# A minibinder against cyclic pyranopterin monophosphate synthase

The starting design is a 63-residue helical minibinder lying against a helical face of its target, cyclic pyranopterin monophosphate synthase from Actinomycetes. All structures and binding outcomes here come from computer modelling, not from measurement.

Target sequence: MKFTHLTTAGDAYMVDVTEKQPTRRSATAEGFVRCSGVVVEALRNGTVPKGDVLAVARVAGIAAAKKVPDLLPLAHTIGVHGCAVDLSIVDDGVKISATVKTADRTGVEMEALTAVTVSALTLIDMVKGVDRSAYIAQCGIVAKSGGRSGDWERELPAV

Starting design: MLEEVKKFYEKAVKLAEERGDPDGEKVVKSVYKEDFLPEFNDVSLEDFRATYKVFRKEYEEER

Structure prediction before any mutation:
């Protein structure tokens, strides 16, 4: 790669991607919100006073994935062509997964991670009146496909 | 952004009140996909409706 237009002062700027071609790209992120048994029971029974937690968290995450340049100062504007967020209640919390797809010049890893993160924040906000102790235990990019760097998946730790 | 999403739902709740739409179902169905912000394009009707009900409950409790 040539940086004939890069200033000698080393000014920080967004990486120029105009020479890249749009390609199909996807990314998946996963998170886990650890919840007390009281919160898990309220989620399963639909008794959280604020309403349908999983639906609201899903909407919030989907919307946030499409506004990443407003949140991350060096993020490119990307046409997000699909975003799916799934939340699954388990005995000790909520598993969150987001998959984002695009046909663009850069990947969507941060869009997927933002979807998971904002879904988790929304979940915590809606259940904090039941029990304020819920917290994000894990949150990370787990897979991507496409682009010049190719596919990647998070390796599980050996035990 | 998130503020735009909140304002969209607040407008829908007010419109349902103005039109005598007591559960908001006519308004929800009429605006779904028709007047969407880009942020809602991957949102299901069920999730859109459920989120509307949360905003409606807060609107009614603050009146």
């Amino acid at each position: 790669m040539k940086f004939t237009h890069l200033t000698t002062a080393g000014d920080a700027y967004m990486v120029d991607v105009t020479e890249k071609q749009p390609t199909r790209r996807s990314a998946t992120a996963e998170g886990f919100v650890r919840c007390s048994g009281v919160v898990v029971e309220a989620l399963r029974n639909g008794t959280v006073p604020k309403g349908d937690v999983l639906a609201v968290a899903r909407v919030a995450g989907i919307a946030a994935a499409k506004k990443v340049p407003d949140l991350l100062p060096l993020a490119h504007t990307i046409g997000v062509h699909g975003c799916a967020v799934d939340l699954s209640i388990v005995d000790d919390g909520v598993k969150i997964s987001a998959t984002v797809k695009t046909a663009d010049r850069t990947g969507v890893e941060m869009e997927a991670l933002t979807a998971v993160t904002v879904s988790a924040l929304t979940l915590i906000d809606m259940v904090k009146g039941v029990d304020r102790s819920a917290y994000i235990a894990q949150c990370g990019i787990v897979a991507k496909s496409g682009g010049r760097s190719g596919d990647w998946e998070r390796e599980l730790p050996a035990v | 952004m998130l503020e735009e999403v909140k304002k969209f739902y607040e407008k829908a709740v007010k419109l349902a009140e103005e039109r005598g739409d007591p559960d908001g179902e006519k308004v929800v169905k009429s605006v779904y996909k028709e007047d969407f912000l880009p942020e809602f394009n991957d949102v299901s009707l069920e999730d859109f409706r459920a989120t509307y009900k949360v905003f409606r409950k807060e609107y009614e409790e603050e009146r």

The binder's M1 and E39 meet the target's K67, with E39 forming a salt bridge. In the loop after the binder's second helix, F40 and V43 rest on the target's V59, and V43 also touches I62. The binder's D42 pairs with the target's K66 and hydrogen-bonds to the backbone of C83 in a neighbouring strand.

Along the binder's third helix, D47 pairs with the target's R58, A50 sits against D52, and T51 and V54 cover V56. The binder's K57 hydrogen-bonds to the backbone of the target's P49. Each trial changes the working design, meaning the best one so far, and is judged against it.

## The target's helical face

Trial 1 combines F40V, V43W and T51L, and likely loses on binding by a wide margin. These binder positions cover the target's V59, I62 and V56. The variant cannot be placed reliably on the target, so its new contacts are unknown. Removing a ring at 40 while adding bulk at 43 and 51 may spoil the fit, even though every replacement is hydrophobic.

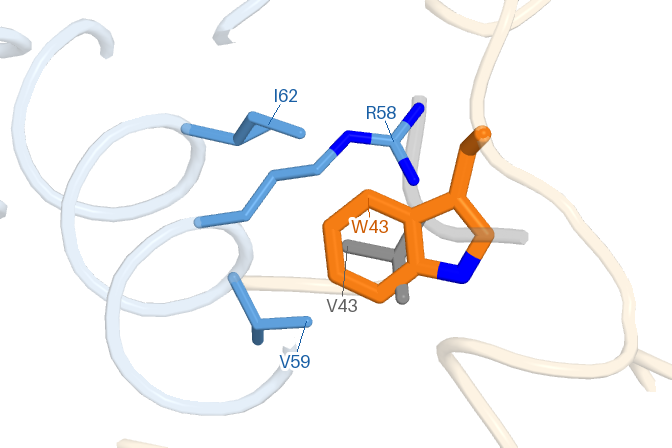
V43W near the target's R58, V59 and I62, with the old side chain gray, the new one orange and the target's residues blue. In every panel, a dashed line is a polar contact in that particular model; the text goes by what most predictions agree on, which may be fewer bonds.

In trial 2, M1N, E39I and A50Y are predicted to be strongly detrimental to binding. Again no dependable complex emerges. Isoleucine cannot keep the salt bridge from binder position 39 to the target's K67, asparagine makes the terminus beside that lysine more polar, and tyrosine may crowd the target's D52. Any of these could contribute.

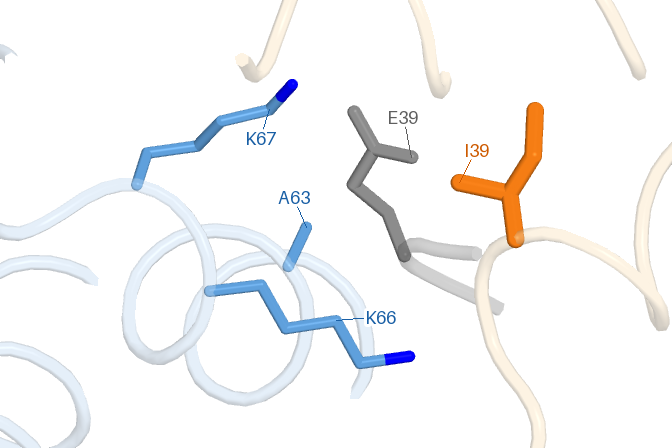
E39I beside the target's A63, K66 and K67.

Trial 3 brings Y9F, D35E and V54F, and predicted affinity improves. On the binder's third helix, V54 touches the target's G51, V56 and M126, while F54 concentrates on V56 and M126, hydrophobic side chains well suited to an aromatic ring. Neither F9 nor E35 holds a steady target contact. Elsewhere, the backbone of the binder's P38 gains a hydrogen bond to the target's K66, and T51 leaves V56. F54 is the likeliest contributor, though it is not isolated. All three changes enter the working design.

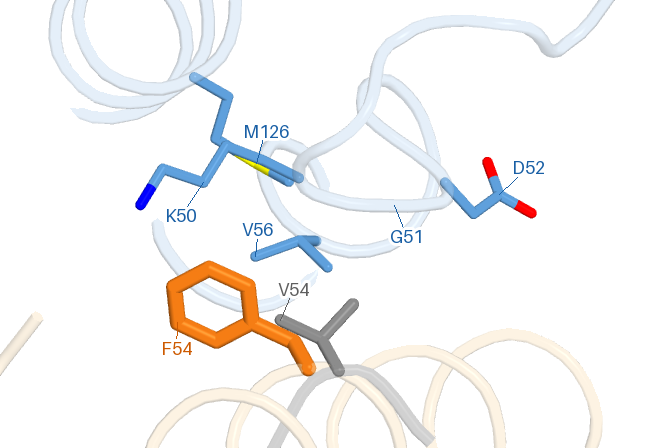
V54F among the target's K50, G51, D52, V56 and M126.

## The loop facing the target's K66 and strand

Under trial 4's E4M, D42R and E58I, computed affinity goes down sharply. Each change removes a binder acid from a target lysine: E4 from K67, D42 from K66 and E58 from K50. The model finds no convincing arrangement for the variant. Lost charge pairing is a plausible cause, compounded by an arginine where it could repel the target's K66.

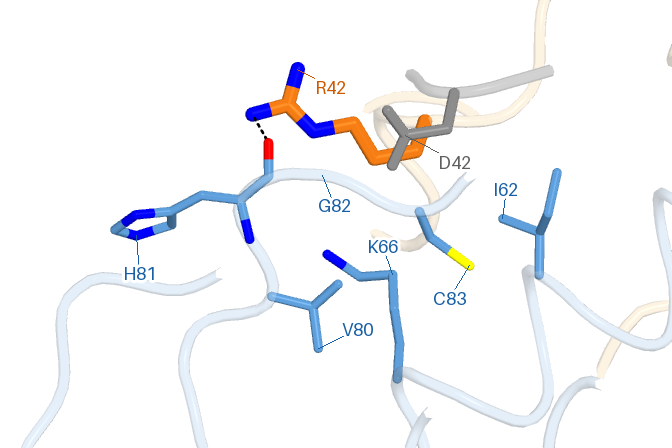
D42R with the target's I62, K66 and V80 through C83.

Trial 5, with M1I, D42Y and E58Q, renders the binder much less sticky in the model. Y42 spreads over the target's V80 through C83 and hydrogen-bonds to the V80 backbone, but gives up the K66 salt bridge and the C83 hydrogen bond. Q58 touches the target's K50 without a charge to pair with it. I1 loses the methionine's contact with the target's A60, and the binder's K57 releases P49. Wider coverage of the strand apparently cannot repay these losses.

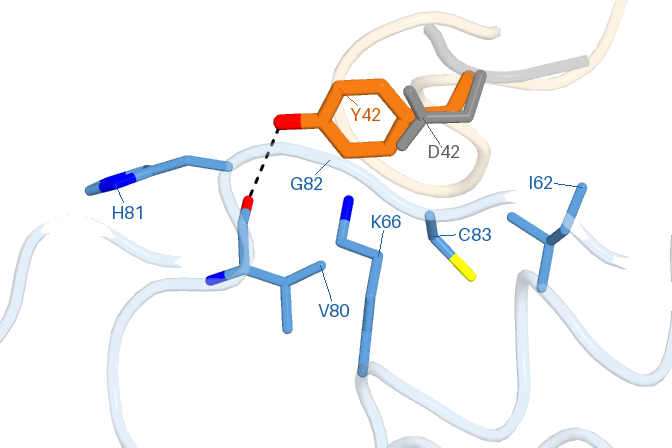
D42Y with the target's I62, K66 and V80 through C83.

Trial 6 makes F40Y alone, which likely wins on binding. By now the binder's F40 only grazes the target's V59, whereas Y40 settles against A63 and K66. A ring with a polar tip plausibly suits this boundary between nonpolar surface and lysine, though no hydrogen bond from the hydroxyl is seen. The binder's M1 and V5 gain contact with the target's V59 and A63 respectively, while P38 loses its hydrogen bond and V43 leaves V59. Y40 is carried forward.

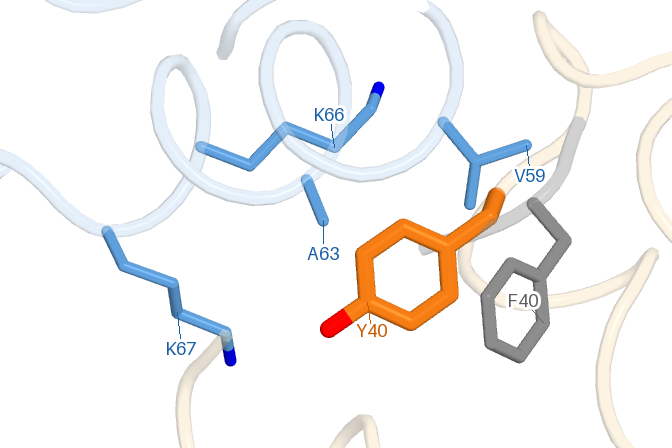
F40Y beside the target's V59, A63, K66 and K67.

## Contacts with the target's R58 and K66

Trial 7's N41S, D42N and D47P are expected to be very harmful to binding. The binder's N41 only brushes the target's K66, but D42 and D47 form salt bridges with K66 and R58. Both charges disappear, and proline may also disturb the third helix. The resulting complex is too uncertain to separate these effects.

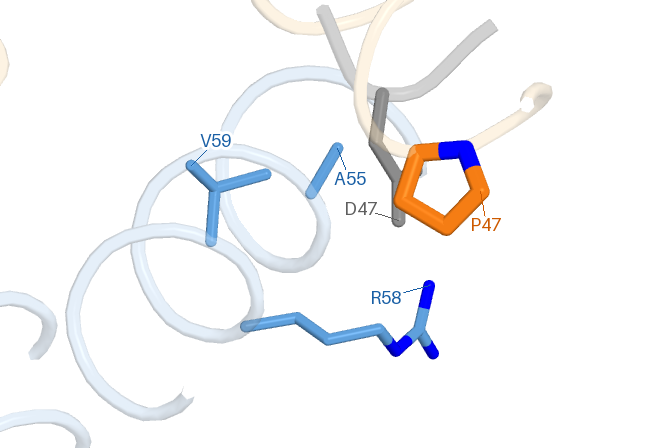
D47P near the target's A55, R58 and V59.

After E4D, Y40I and D42L in trial 8, predicted affinity is greatly reduced. D4 keeps the salt bridge to the target's K67, but I40 only skims V59 and A63. L42 lies against the target's K66 and V80 through C83 without the aspartate's salt bridge or backbone hydrogen bond. The binder's P38 and E39 gain contacts as M1 and V5 lose theirs. As in trial 5, packing at position 42 seems a poor substitute for polar pairing, although losing the ring at 40 may matter too.

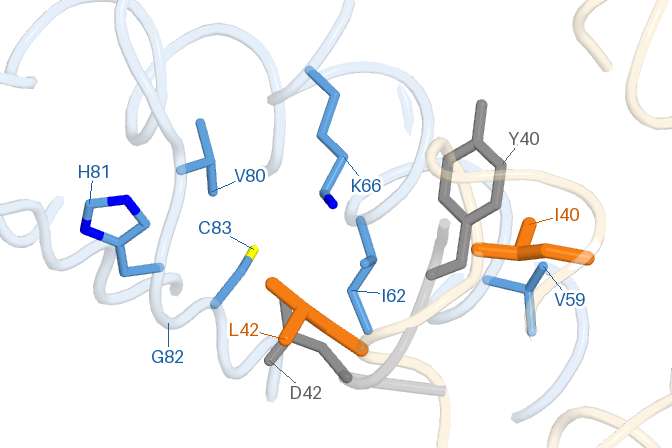
D42L and Y40I with the target's V59, I62, K66 and V80 through C83.

Trial 9 tests D47F alone, and modelled affinity falls steeply. The binder's D47 fits against the target's A55, R58 and V59 while pairing with the arginine. With phenylalanine there, no trustworthy binding position is found. This site evidently matters, though lost charge and added bulk could each explain the result.

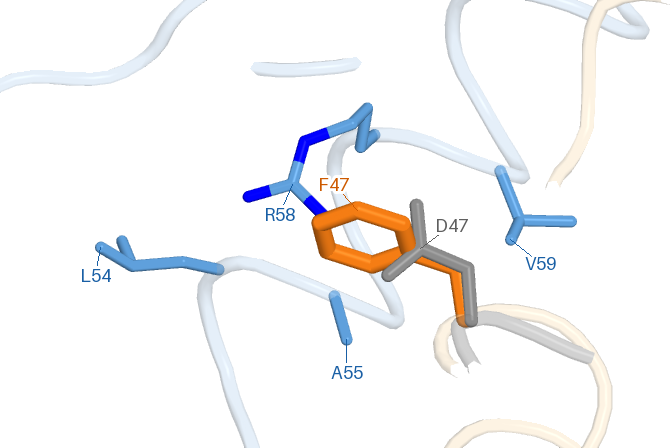
D47F, laid onto the earlier design's pose, beside the target's L54, A55, R58 and V59.

In trial 10, D42Q, D47W and E58D leave the binder far less sticky by prediction. The acids facing the target's K66 and R58 are both gone, and the one facing its K50 is shortened. The model cannot settle on a complex. Given trial 9, a large ring at binder position 47 could be enough, so this says little about the other changes.

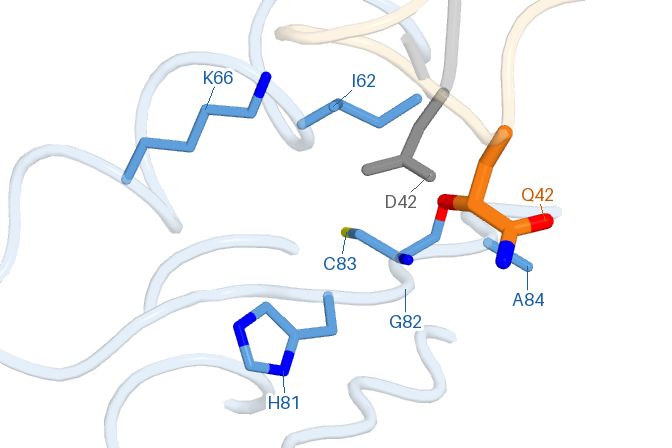
D42Q with the target's I62, K66 and H81 through A84.

## The patch around the target's D52 and V56

Trial 11 combines N41D, F48Y and F54V, and likely loses on binding. D41 gains a salt bridge with the target's K66, and Y48, previously without a steady contact, just reaches V59. V54 still touches the target's V56 and M126, and trades contact with K50 for G51. The smaller side chain may cover this patch less well, but it is not isolated. An added salt bridge does not ensure a better predicted design.

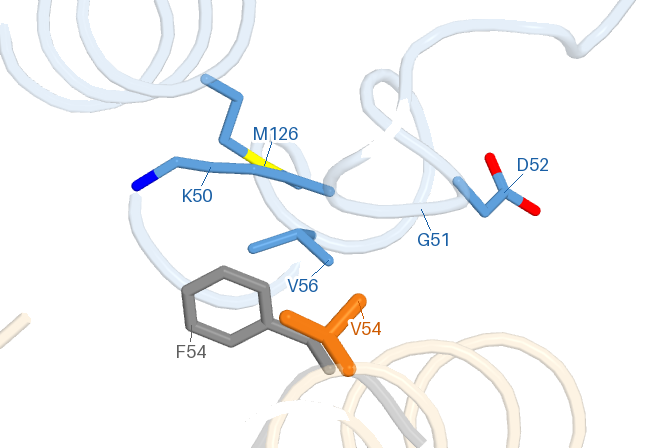
F54V among the target's K50, G51, D52, V56 and M126.

In trial 12, L2P, E39L and A50K are predicted to be beneficial. Where the binder's A50 merely touches the target's D52, its new lysine forms a salt bridge and also reaches A55. P2 extends the leucine's contact with the target's K67 to A63 and A64, small residues that a compact ring can approach closely. Position 39 hardly touches the target's K66 before or after.

The binder's F9 also gains contact with V59, while Y40 leaves A63, D42 leaves G82 and F54 leaves the target's K50. The new charge pair and the terminal packing are both plausible contributors, and all three changes are kept.

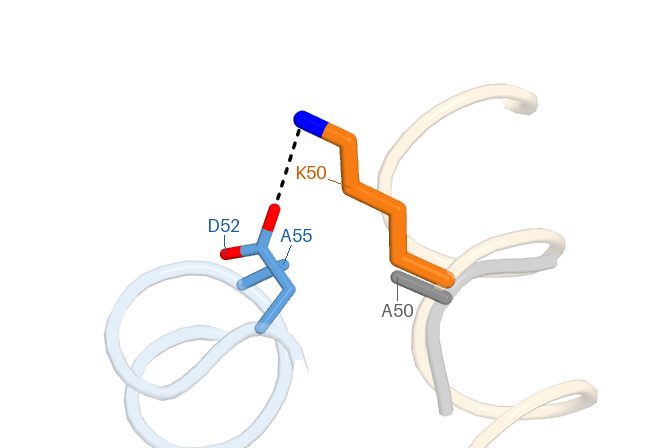
A50K next to the target's D52 and A55.

Trial 13 restores starting residues through P2L, Y40F and F54V, and computed affinity is reduced. L2 loses the target's A64, while F40 keeps K66 and adds A63. V54 adds the target's G51 to V56 and M126. The binder's T51 regains V56, but D47 leaves V59 and E58 loses its salt bridge to the target's K50. The result agrees with trials 3, 6 and 12, though these mixed contact changes point to no single cause.

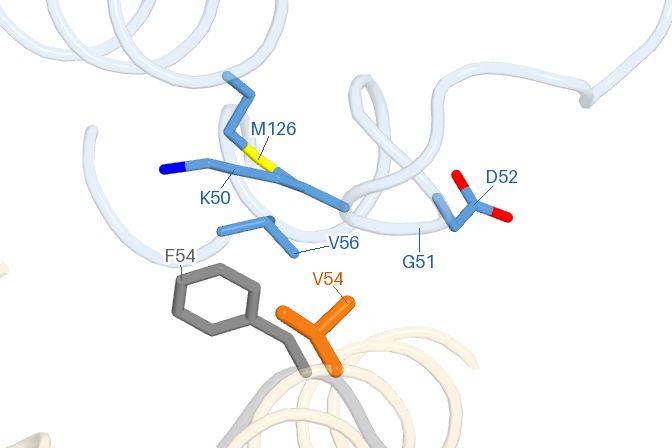
F54V with the target's K50, G51, D52, V56 and M126.

## Charge across the interface

Under Y40E alone, in trial 14, expected affinity drops heavily. The binder's Y40 rests against the target's K66, so an acid might seem a natural partner, yet the variant has no well-defined placement. The position probably needs the ring's packing, and another negative charge close to the binder's D42 may be unfavorable.

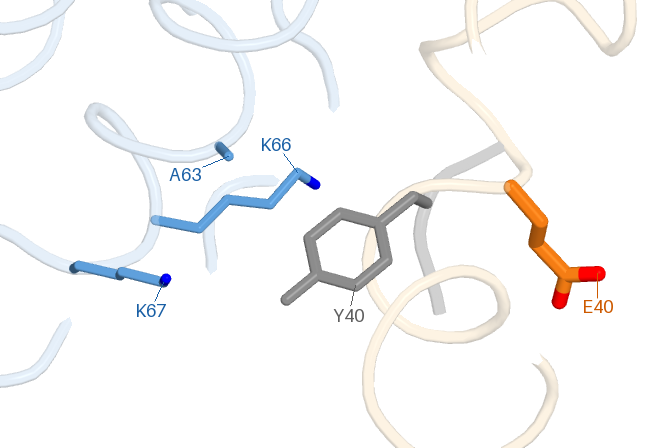
Y40E beside the target's A63, K66 and K67.

Trial 15's sole change, D47A, makes the modelled binder much less sticky. Alanine cannot pair with the target's R58 and offers less surface to A55 and V59, and no reliable complex results. Since a small, helix-friendly residue fares as poorly as phenylalanine, crowding cannot be the whole explanation at binder position 47. The lost salt bridge is the likeliest shared cause.

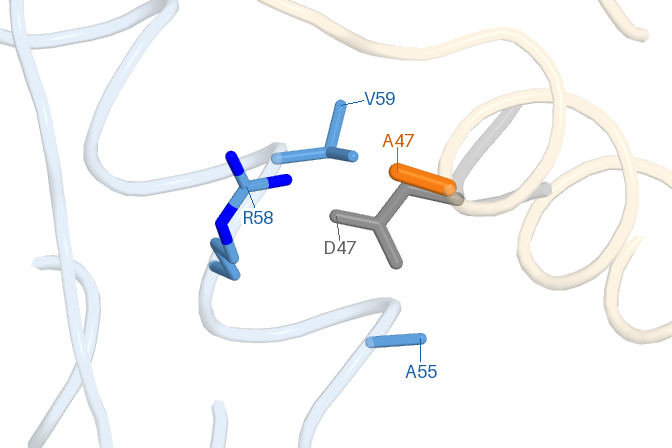
D47A near the target's A55, R58 and V59.

Trial 16 makes E4K, K50E and E58I in the binder, and likely loses heavily on binding. K4 loses the glutamate's hold on the target's K67, and I58 loses the pairing with the target's K50. E50 still touches the target's D52 and A55, but now sets acid against acid. The binder's F54 regains contact with the target's K50, apparently small compensation for the broken salt bridges.

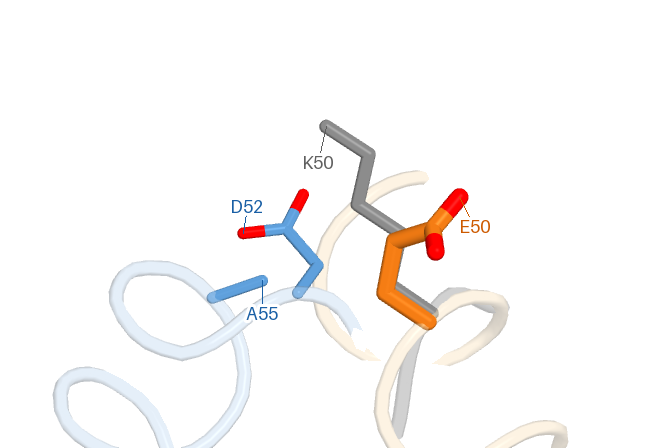
The binder's K50E next to the target's D52 and A55.

## What this target wants

The best design overall comes from trial 12 and carries L2P, Y9F, D35E, E39L, F40Y, A50K and V54F. Its interface is modelled with confidence, and its predicted binding is far better than the starting design's.

Final design: MPEEVKKFFEKAVKLAEERGDPDGEKVVKSVYKEEFLPLYNDVSLEDFRKTYKFFRKEYEEER

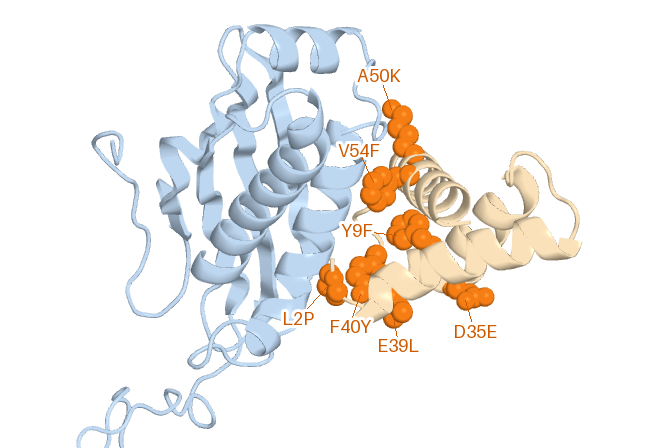
The whole final complex, with the target pale blue, the binder pale orange and the side chains that differ from the start as orange spheres.

The predictions favor matched charges around a hydrophobic centre. The clearest case is the binder's D47 against the target's R58, supported by single changes. They also favor the binder's D42 against the target's K66 and C83 backbone. Every replacement there belongs to a far worse design, though always alongside other changes. With the same caveat, they favor glutamates at binder positions 4 and 58, facing the target's K67 and K50, and lysine at binder position 50, facing D52.

For packing, the predictions favor tyrosine at binder position 40 against the target's K66. Less certainly, they favor phenylalanine at 54 over V56 and M126, and proline at 2 against A63 and A64. The binder's M1, V5, F9, V43 and T51 complete the cover over the target's V59 through A63.

They disfavor exchanging the binder's paired acids for neutral or bulky side chains, placing like charges face to face, and replacing the ring at position 40 with a branched or acidic residue.